Target, the 23S rRNA (guanosine(2251)-2'-O)-methyltransferase RlmB from Clostridiaceae (possibly a single domain): MTDQLEGRNPVLEAIRSERKIIEIYLVESTRGKGVDEIKSLAVKRKIPLKKVSKEMMNKMAQNRNHQGVLAKVESYRYREYDEVVENALLVKENPLVILLDGIEDPHNLGSIIRSAEVFGASAVIIPKNRAAGVTPTVARIASGALEHVPVVQVVNITETIKNLKSKNFWIAGGDGGSRQMLHQQDLKGPVGLVVGSEGKGISRLVKEHCDFLVRIPMAGKTGSLNASVAAGILLYEIFTQNDGKKEISR

Starting minibinder, 65 residues: WREEFAKFSPRSQELLRQAIEKGGTPQAAMEYVRRYQKENDYTPMGPAENLKAARIIEAYLRENQ

A model of the two together, with the target as the first chain:
Amino acid sequence: MTDQLEGRNPVLEAIRSERKIIEIYLVESTRGKGVDEIKSLAVKRKIPLKKVSKEMMNKMAQNRNHQGVLAKVESYRYREYDEVVENALLVKENPLVILLDGIEDPHNLGSIIRSAEVFGASAVIIPKNRAAGVTPTVARIASGALEHVPVVQVVNITETIKNLKSKNFWIAGGDGGSRQMLHQQDLKGPVGLVVGSEGKGISRLVKEHCDFLVRIPMAGKTGSLNASVAAGILLYEIFTQNDGKKEISR
Amino acid sequence: WREEFAKFSPRSQELLRQAIEKGGTPQAAMEYVRRYQKENDYTPMGPAENLKAARIIEAYLRENQ
């Protein structure tokens, strides 16, 4: 499958990322600094450049404001849930997966994917609907993490939680209203971490299926953290209790 | 599993016995454990203990088919 990017800035950002670019199309008369940079980087990365007429570009483009530049890129291939989780259980004693409930901002998704990779999560699980997907923008923000941590797309987070429980994952949700503070919880073992949106948090039904809810203690006057920041803190604590504190004799 | 079971507190041992009695499968028994802990605001079993409990229940049910 391929995705299509249109416009100078989206194409330029894609070239700067680790996303695979199949080829770039330029209108013959298109000029400017951004076009020159695209040409230079495409040559450096050995990406095919094709010159097309303005008429042809207009037929190819979905948007009128393509600025004479279009790229075909490889679509992100979501990994299969069963494959990823079964492999995680095989290669890690205490796998960590993170499940996102209601994360719709691409910047938050990209940052969470990056944090998940950095802190050794085995998967990032996102719902198919009412959620950000892995786009070129998300890939750029994730800064190469997509090469290392699989992203899995599922229809139903609640059913996914039930399945993880049947595989003996313990499901923890981040919730600012919880009496249980993060650093006081024993999180050694297979864990599924659920993170919700900034405003709504974890949906009621998903929250009901969590084994416990944990709060990040805060001293300041602001009531909540950015969702990606909260996810990073939660991921870090679980990591330090498991992989980051591994004894050699393990 | 009998050695691992003996290491749980008496309260946790009683919870596991109830879970076995009320559950017909390992999954159902562990669902009872998780629900009981949530409903009683009693969470002594973190992920590691949860895994041990699941293994104990599985072994018990296998032996008593």

The site on the target includes Trp170, the loop from Asp186 to Pro190, and a polar patch around Lys165 and Asp211. The binder starts with Arg34 and Lys38 of helix 3 at the polar patch, while helix 4 lays Pro47, Asn50 and Leu51 across the tryptophan and loop. All structures and binding outcomes here come from computation, not measurement.

## Design 1

Pro44→Gly scores far above the start and becomes the reference, the best design so far, on which further replacements are built. Neither residue makes steady contact with the target. Glycine may let this binder loop adopt a shape that proline's ring forbids, but the contacts don't establish that.

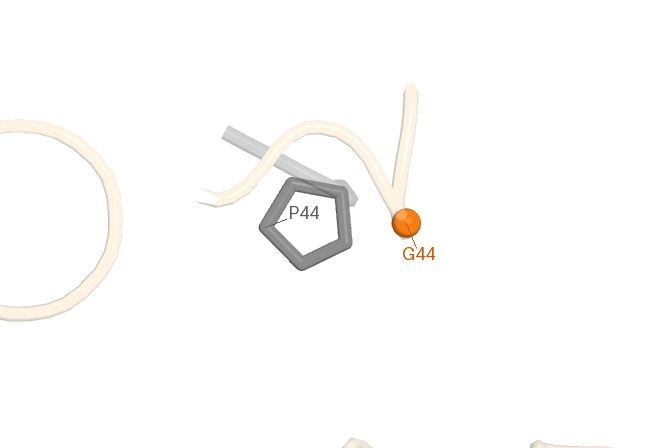
Pro44→Gly, with the old side chain gray and the new one orange; target residues, blue in close-ups, are too distant to appear here. Only one of the repeated predictions is pictured each time, with dashes for its possible hydrogen bonds; the discussion ignores those that don't recur across predictions.

## Design 2

Asn50→Met, in helix 4, is a predicted loss. Both side chains rest against target Trp170, but binder Arg34 loses its contact with that ring. The longer methionine may disturb how its neighbours fit around the tryptophan.

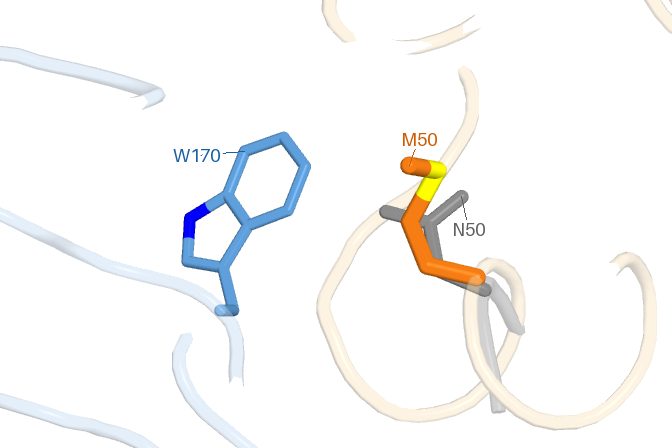
Asn50→Met beside target Trp170.

## Design 3

Ser12→Asp, Asp41→Asn and Asn50→His together score below the reference. Position 12 has no steady target contact, and His50 still meets target Trp170. Neutralizing binder loop residue 41 removes a salt bridge to target Arg179, a plausible cost that can't be separated from the other replacements.

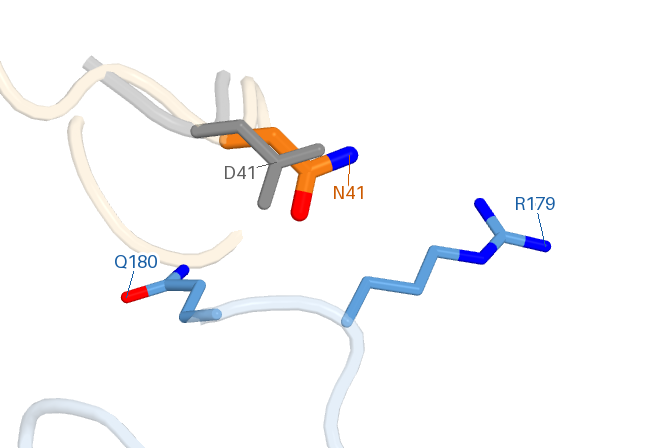
Asp41→Asn near target Arg179 and Gln180.

## Design 4

Glu14→Ala, Asp41→His and Pro47→Met bring a predicted gain, and all three enter the reference. Met47 keeps proline's contacts with target Trp170 and Leu187 through Gly189, gives up Val191, and reaches Phe212 and Asp186. Its backbone also hydrogen-bonds to Asp186, while binder Ala48 loses its backbone bond to target Lys188.

A flexible hydrophobic side chain, plus the backbone NH that proline lacks, may suit this surface. The credit remains shared, though: His41 trades the salt bridge to target Arg179 for a hydrogen bond, and position 14 changes outside the interface.

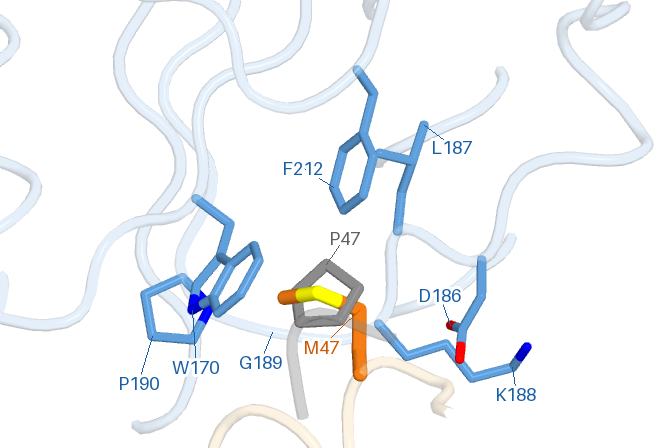
Pro47→Met among target Trp170, Phe212 and residues Asp186 to Pro190.

## Design 5

Gln27→Ala, Arg34→Glu and His41→Asn score far below the reference, with no reliable placement of the binder. In the reference, Gln27 touches target Ser166, His41 bonds to target Arg179, and Arg34 forms a salt bridge with target Asp211. Putting a negative charge opposite that aspartate is a likely contributor.

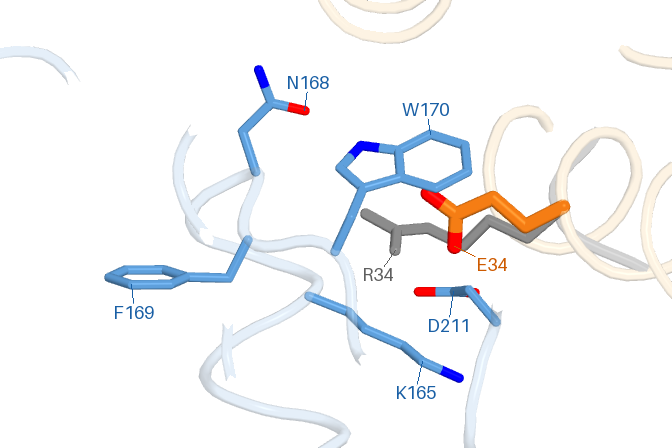
Arg34→Glu overlaid on the earlier pose, near target Lys165, Phe169 and Asp211.

## Design 6

Leu51→Ile scores below the reference. Either isomer contacts target Pro190, so the contacts offer no explanation. Isoleucine branches closer to the backbone, which may suit helix 4 less well.

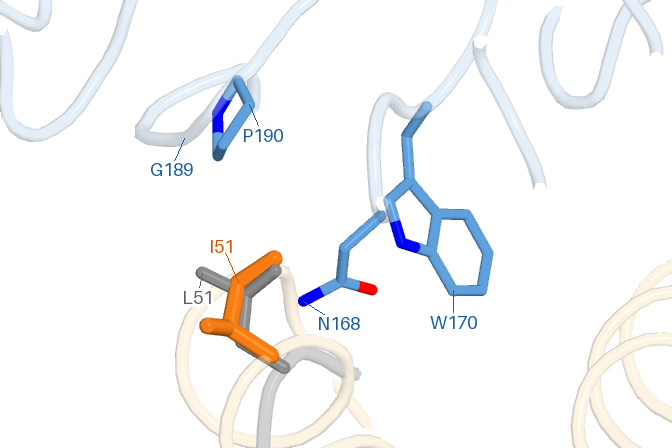
Leu51→Ile near target Asn168 and Pro190.

## Design 7

Combining Met30→Tyr, Lys38→Leu and Ala54→Gly gives a large predicted loss and an uncertain complex. Leucine cannot reproduce the lysine's hydrogen bonds to the target backbone at Lys207, Glu208 and Cys210. Tyrosine might also crowd target Trp170, where Met30 sits, and glycine might weaken helix 4.

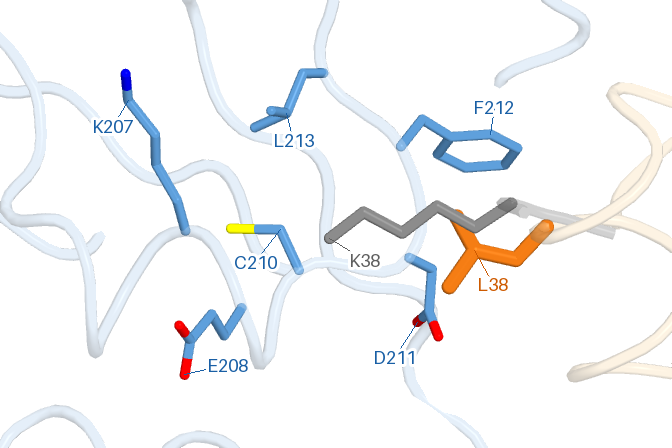
Lys38→Leu facing target Lys207, Glu208 and Cys210.

## Design 8

Arg34→His alone scores far below the reference, and no dependable binding mode emerges. Arginine pairs with target Asp211, hydrogen-bonds to the backbone of Lys165 and Phe169, and lies against Trp170. Histidine, shorter and mostly neutral, probably cannot span these partners.

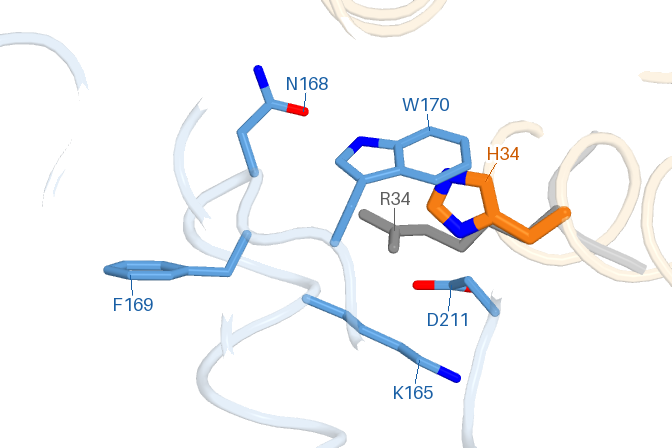
Arg34→His overlaid on the earlier pose, near target Phe169, Trp170 and Asp211.

## Design 9

Leu61→Lys is a large predicted loss. Neither residue has a lasting target contact, so the interface doesn't account for it. A charge in place of this helix 4 leucine may disrupt the binder's own hydrophobic packing.

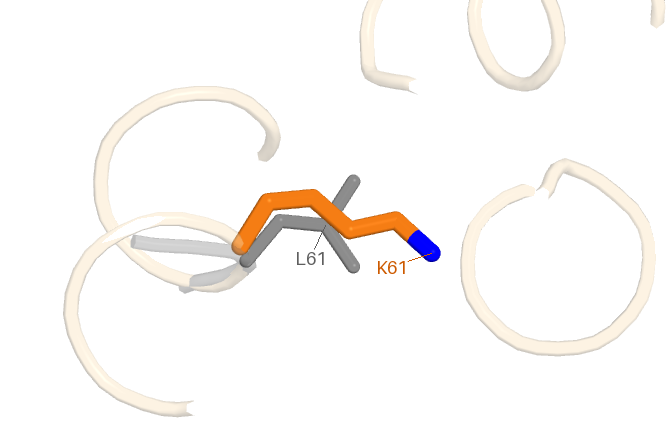
Leu61→Lys, with the old binder overlaid on the new pose and no target residue close enough to draw.

## Design 10

With Gln37→Ser, the binder scores far below the reference and its position becomes uncertain. Gln37 only grazes target Trp170, which hardly explains so large an effect. Serine's weaker preference for helices could matter here, between binder Arg34 and Lys38.

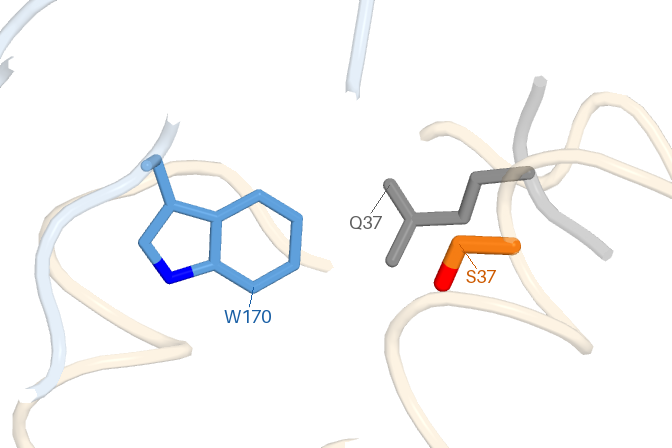
Gln37→Ser beside target Trp170.

## Design 11

Glu31→Phe, Arg34→His and Gln37→Glu produce a large predicted loss, leaving no trustworthy model of the complex. They remove the residues that form salt bridges with target Lys165 and Asp211, and put a charge near Trp170. Since His34 alone is very costly, this says little about the other two.

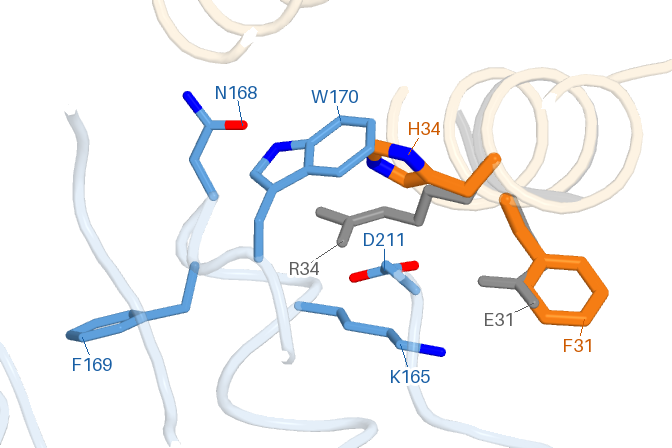
Arg34→His and Glu31→Phe overlaid on the earlier pose, near target Lys165, Trp170 and Asp211.

## Design 12

Arg11→Glu scores above the reference and is carried forward. Neither side chain engages the target steadily, so the contacts leave the gain unexplained. A negative charge early in helix 2 may favor the helix dipole or improve the binder's charge balance.

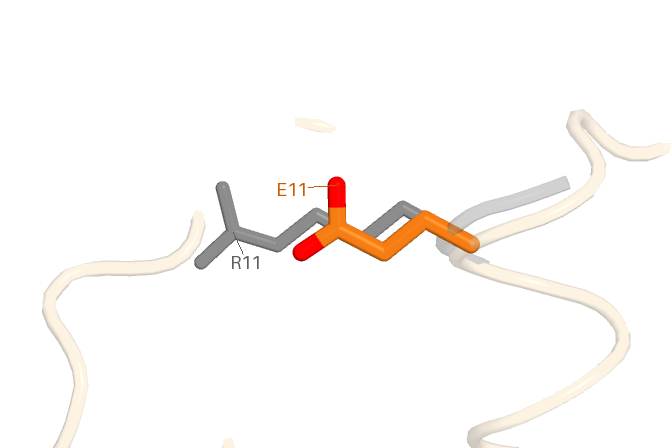
Arg11→Glu, with no target residue near enough to show.

## Design 13

Asn50→Gly falls far below the new reference and cannot be placed reliably. Glycine removes the side chain that meets target Trp170 and may loosen helix 4. Methionine and histidine keep that contact yet also lose, suggesting that asparagine's particular size and polarity matter.

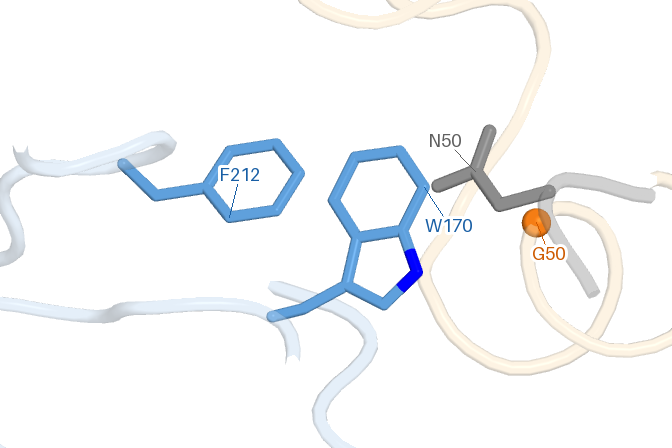
Asn50→Gly near target Trp170 and Phe212.

## Design 14

Glu11→Arg, Gly46→Ser and Met47→Pro add up to a large predicted loss. Pro47 gives up target Phe212 and the hydrogen bond to Asp186, although binder Ala48 regains its bond to target Lys188 and Ser46 now lies against Asp186. This fits a preference for Met47, but undoing Glu11 probably costs something too, as might the serine.

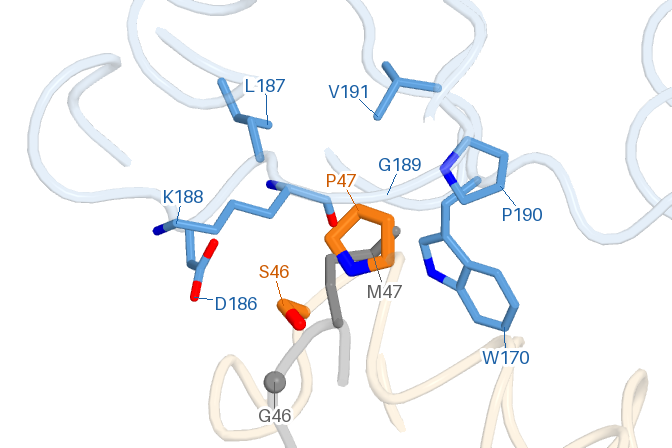
Met47→Pro and Gly46→Ser beside target Trp170 and residues Asp186 to Val191.

## Design 15

Arg34→Val scores far below the reference, with the binding mode unresolved. Valine has neither the charge to pair with target Asp211 nor side-chain donors for the target backbone. As with histidine, the likely lesson is that this patch calls for both reach and positive charge.

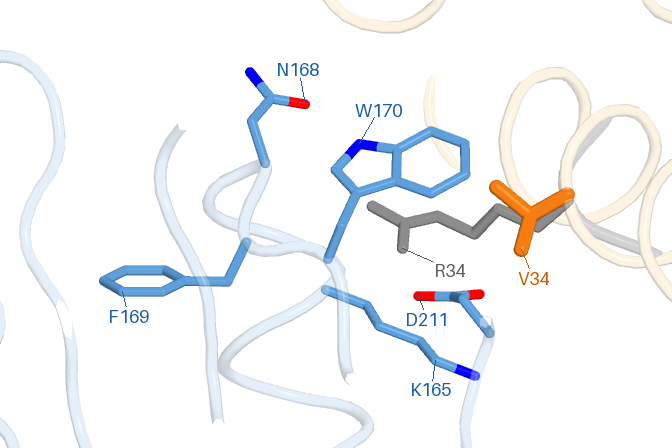
Arg34→Val overlaid on the earlier pose, near target Lys165, Phe169 and Asp211.

## Design 16

Gln37→Glu on its own is a large predicted loss, and the complex is again uncertain. The light contact with target Trp170 explains little. Glutamate keeps the length and serine keeps the neutrality, so the position may need both.

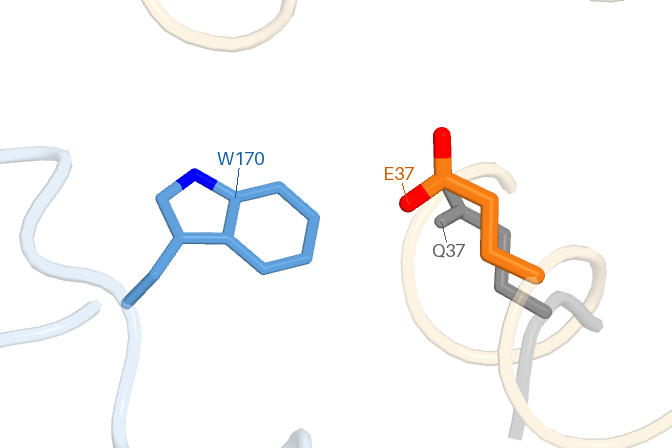
Gln37→Glu beside target Trp170.

## Design 17

Glu31→Gln scores far below the reference and yields no convincing placement. This helix 3 glutamate only brushes target Lys165 in the current reference, though the pair forms a salt bridge in the previous one. Their attraction may matter more than the faint contact suggests.

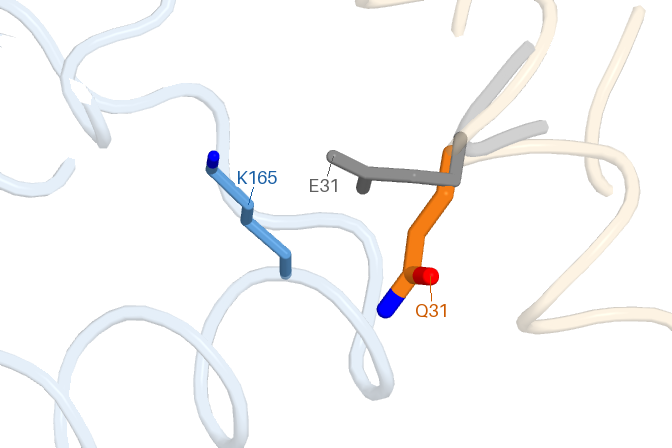
Glu31→Gln near target Lys165.

## Design 18

Gly46→Tyr gives a large predicted loss, without a reliable bound arrangement. This binder loop glycine just reaches target Asp186. A bulky ring may not fit there, or the turn into helix 4 may need glycine's flexibility.

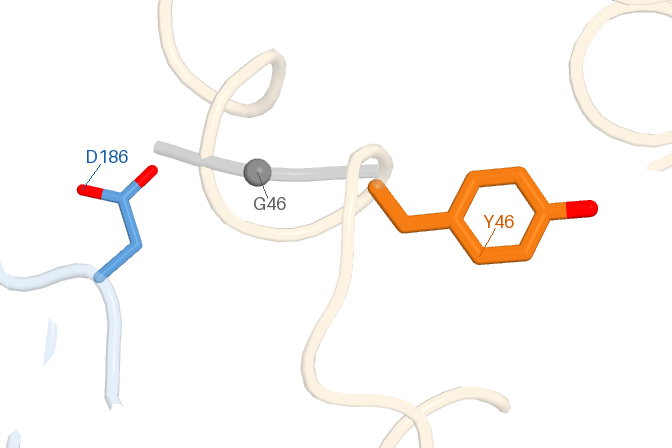
Gly46→Tyr overlaid on the earlier pose, beside target Asp186.

## What the predictions favor

Design 12 is the best overall, scoring far above the start with a confidently predicted interface. It carries Arg11→Glu, Glu14→Ala, Asp41→His, Pro44→Gly and Pro47→Met.

Final sequence: WREEFAKFSPESQALLRQAIEKGGTPQAAMEYVRRYQKENHYTGMGMAENLKAARIIEAYLRENQ

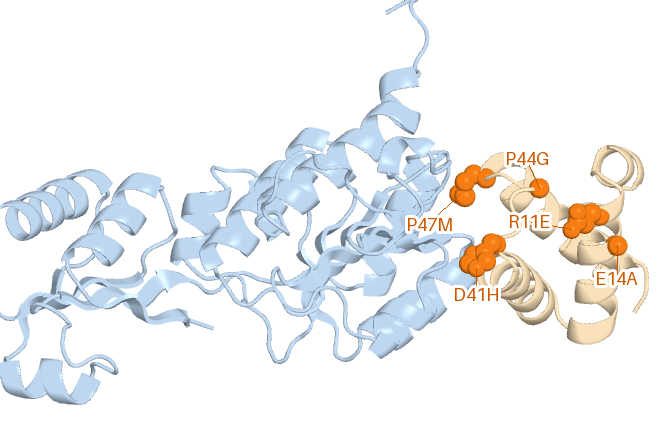
The whole final complex, with the target pale blue, the binder pale orange and side chains that differ from the start as orange spheres.

On binder helix 3, the predictions favor long, positive hydrogen-bond donors: Arg34 for target Asp211 and the backbone at Lys165 and Phe169, and Lys38 for the target backbone around Glu208. Target Trp170 is surrounded by binder Met30, Arg34, Met47 and the small, polar Asn50, with flexible, hydrophobic Met47 extending to target Phe212 and the Asp186 loop. Binder Gln27 and Leu51 complete the interface at target Ser166 and Pro190. Positions 27, 30, 38 and 47 change only in combinations, so their preferences are less certain.

Binder residues with little or no contact also count, and the predictions favor Glu11, Glu31, Gln37, Leu61 and loop glycines at 44 and 46. They argue against shortening Arg34 or removing its charge, neutralizing Glu31, shortening or charging Gln37, replacing Asn50, adding bulk at 46, and placing isoleucine at 51 or lysine at 61.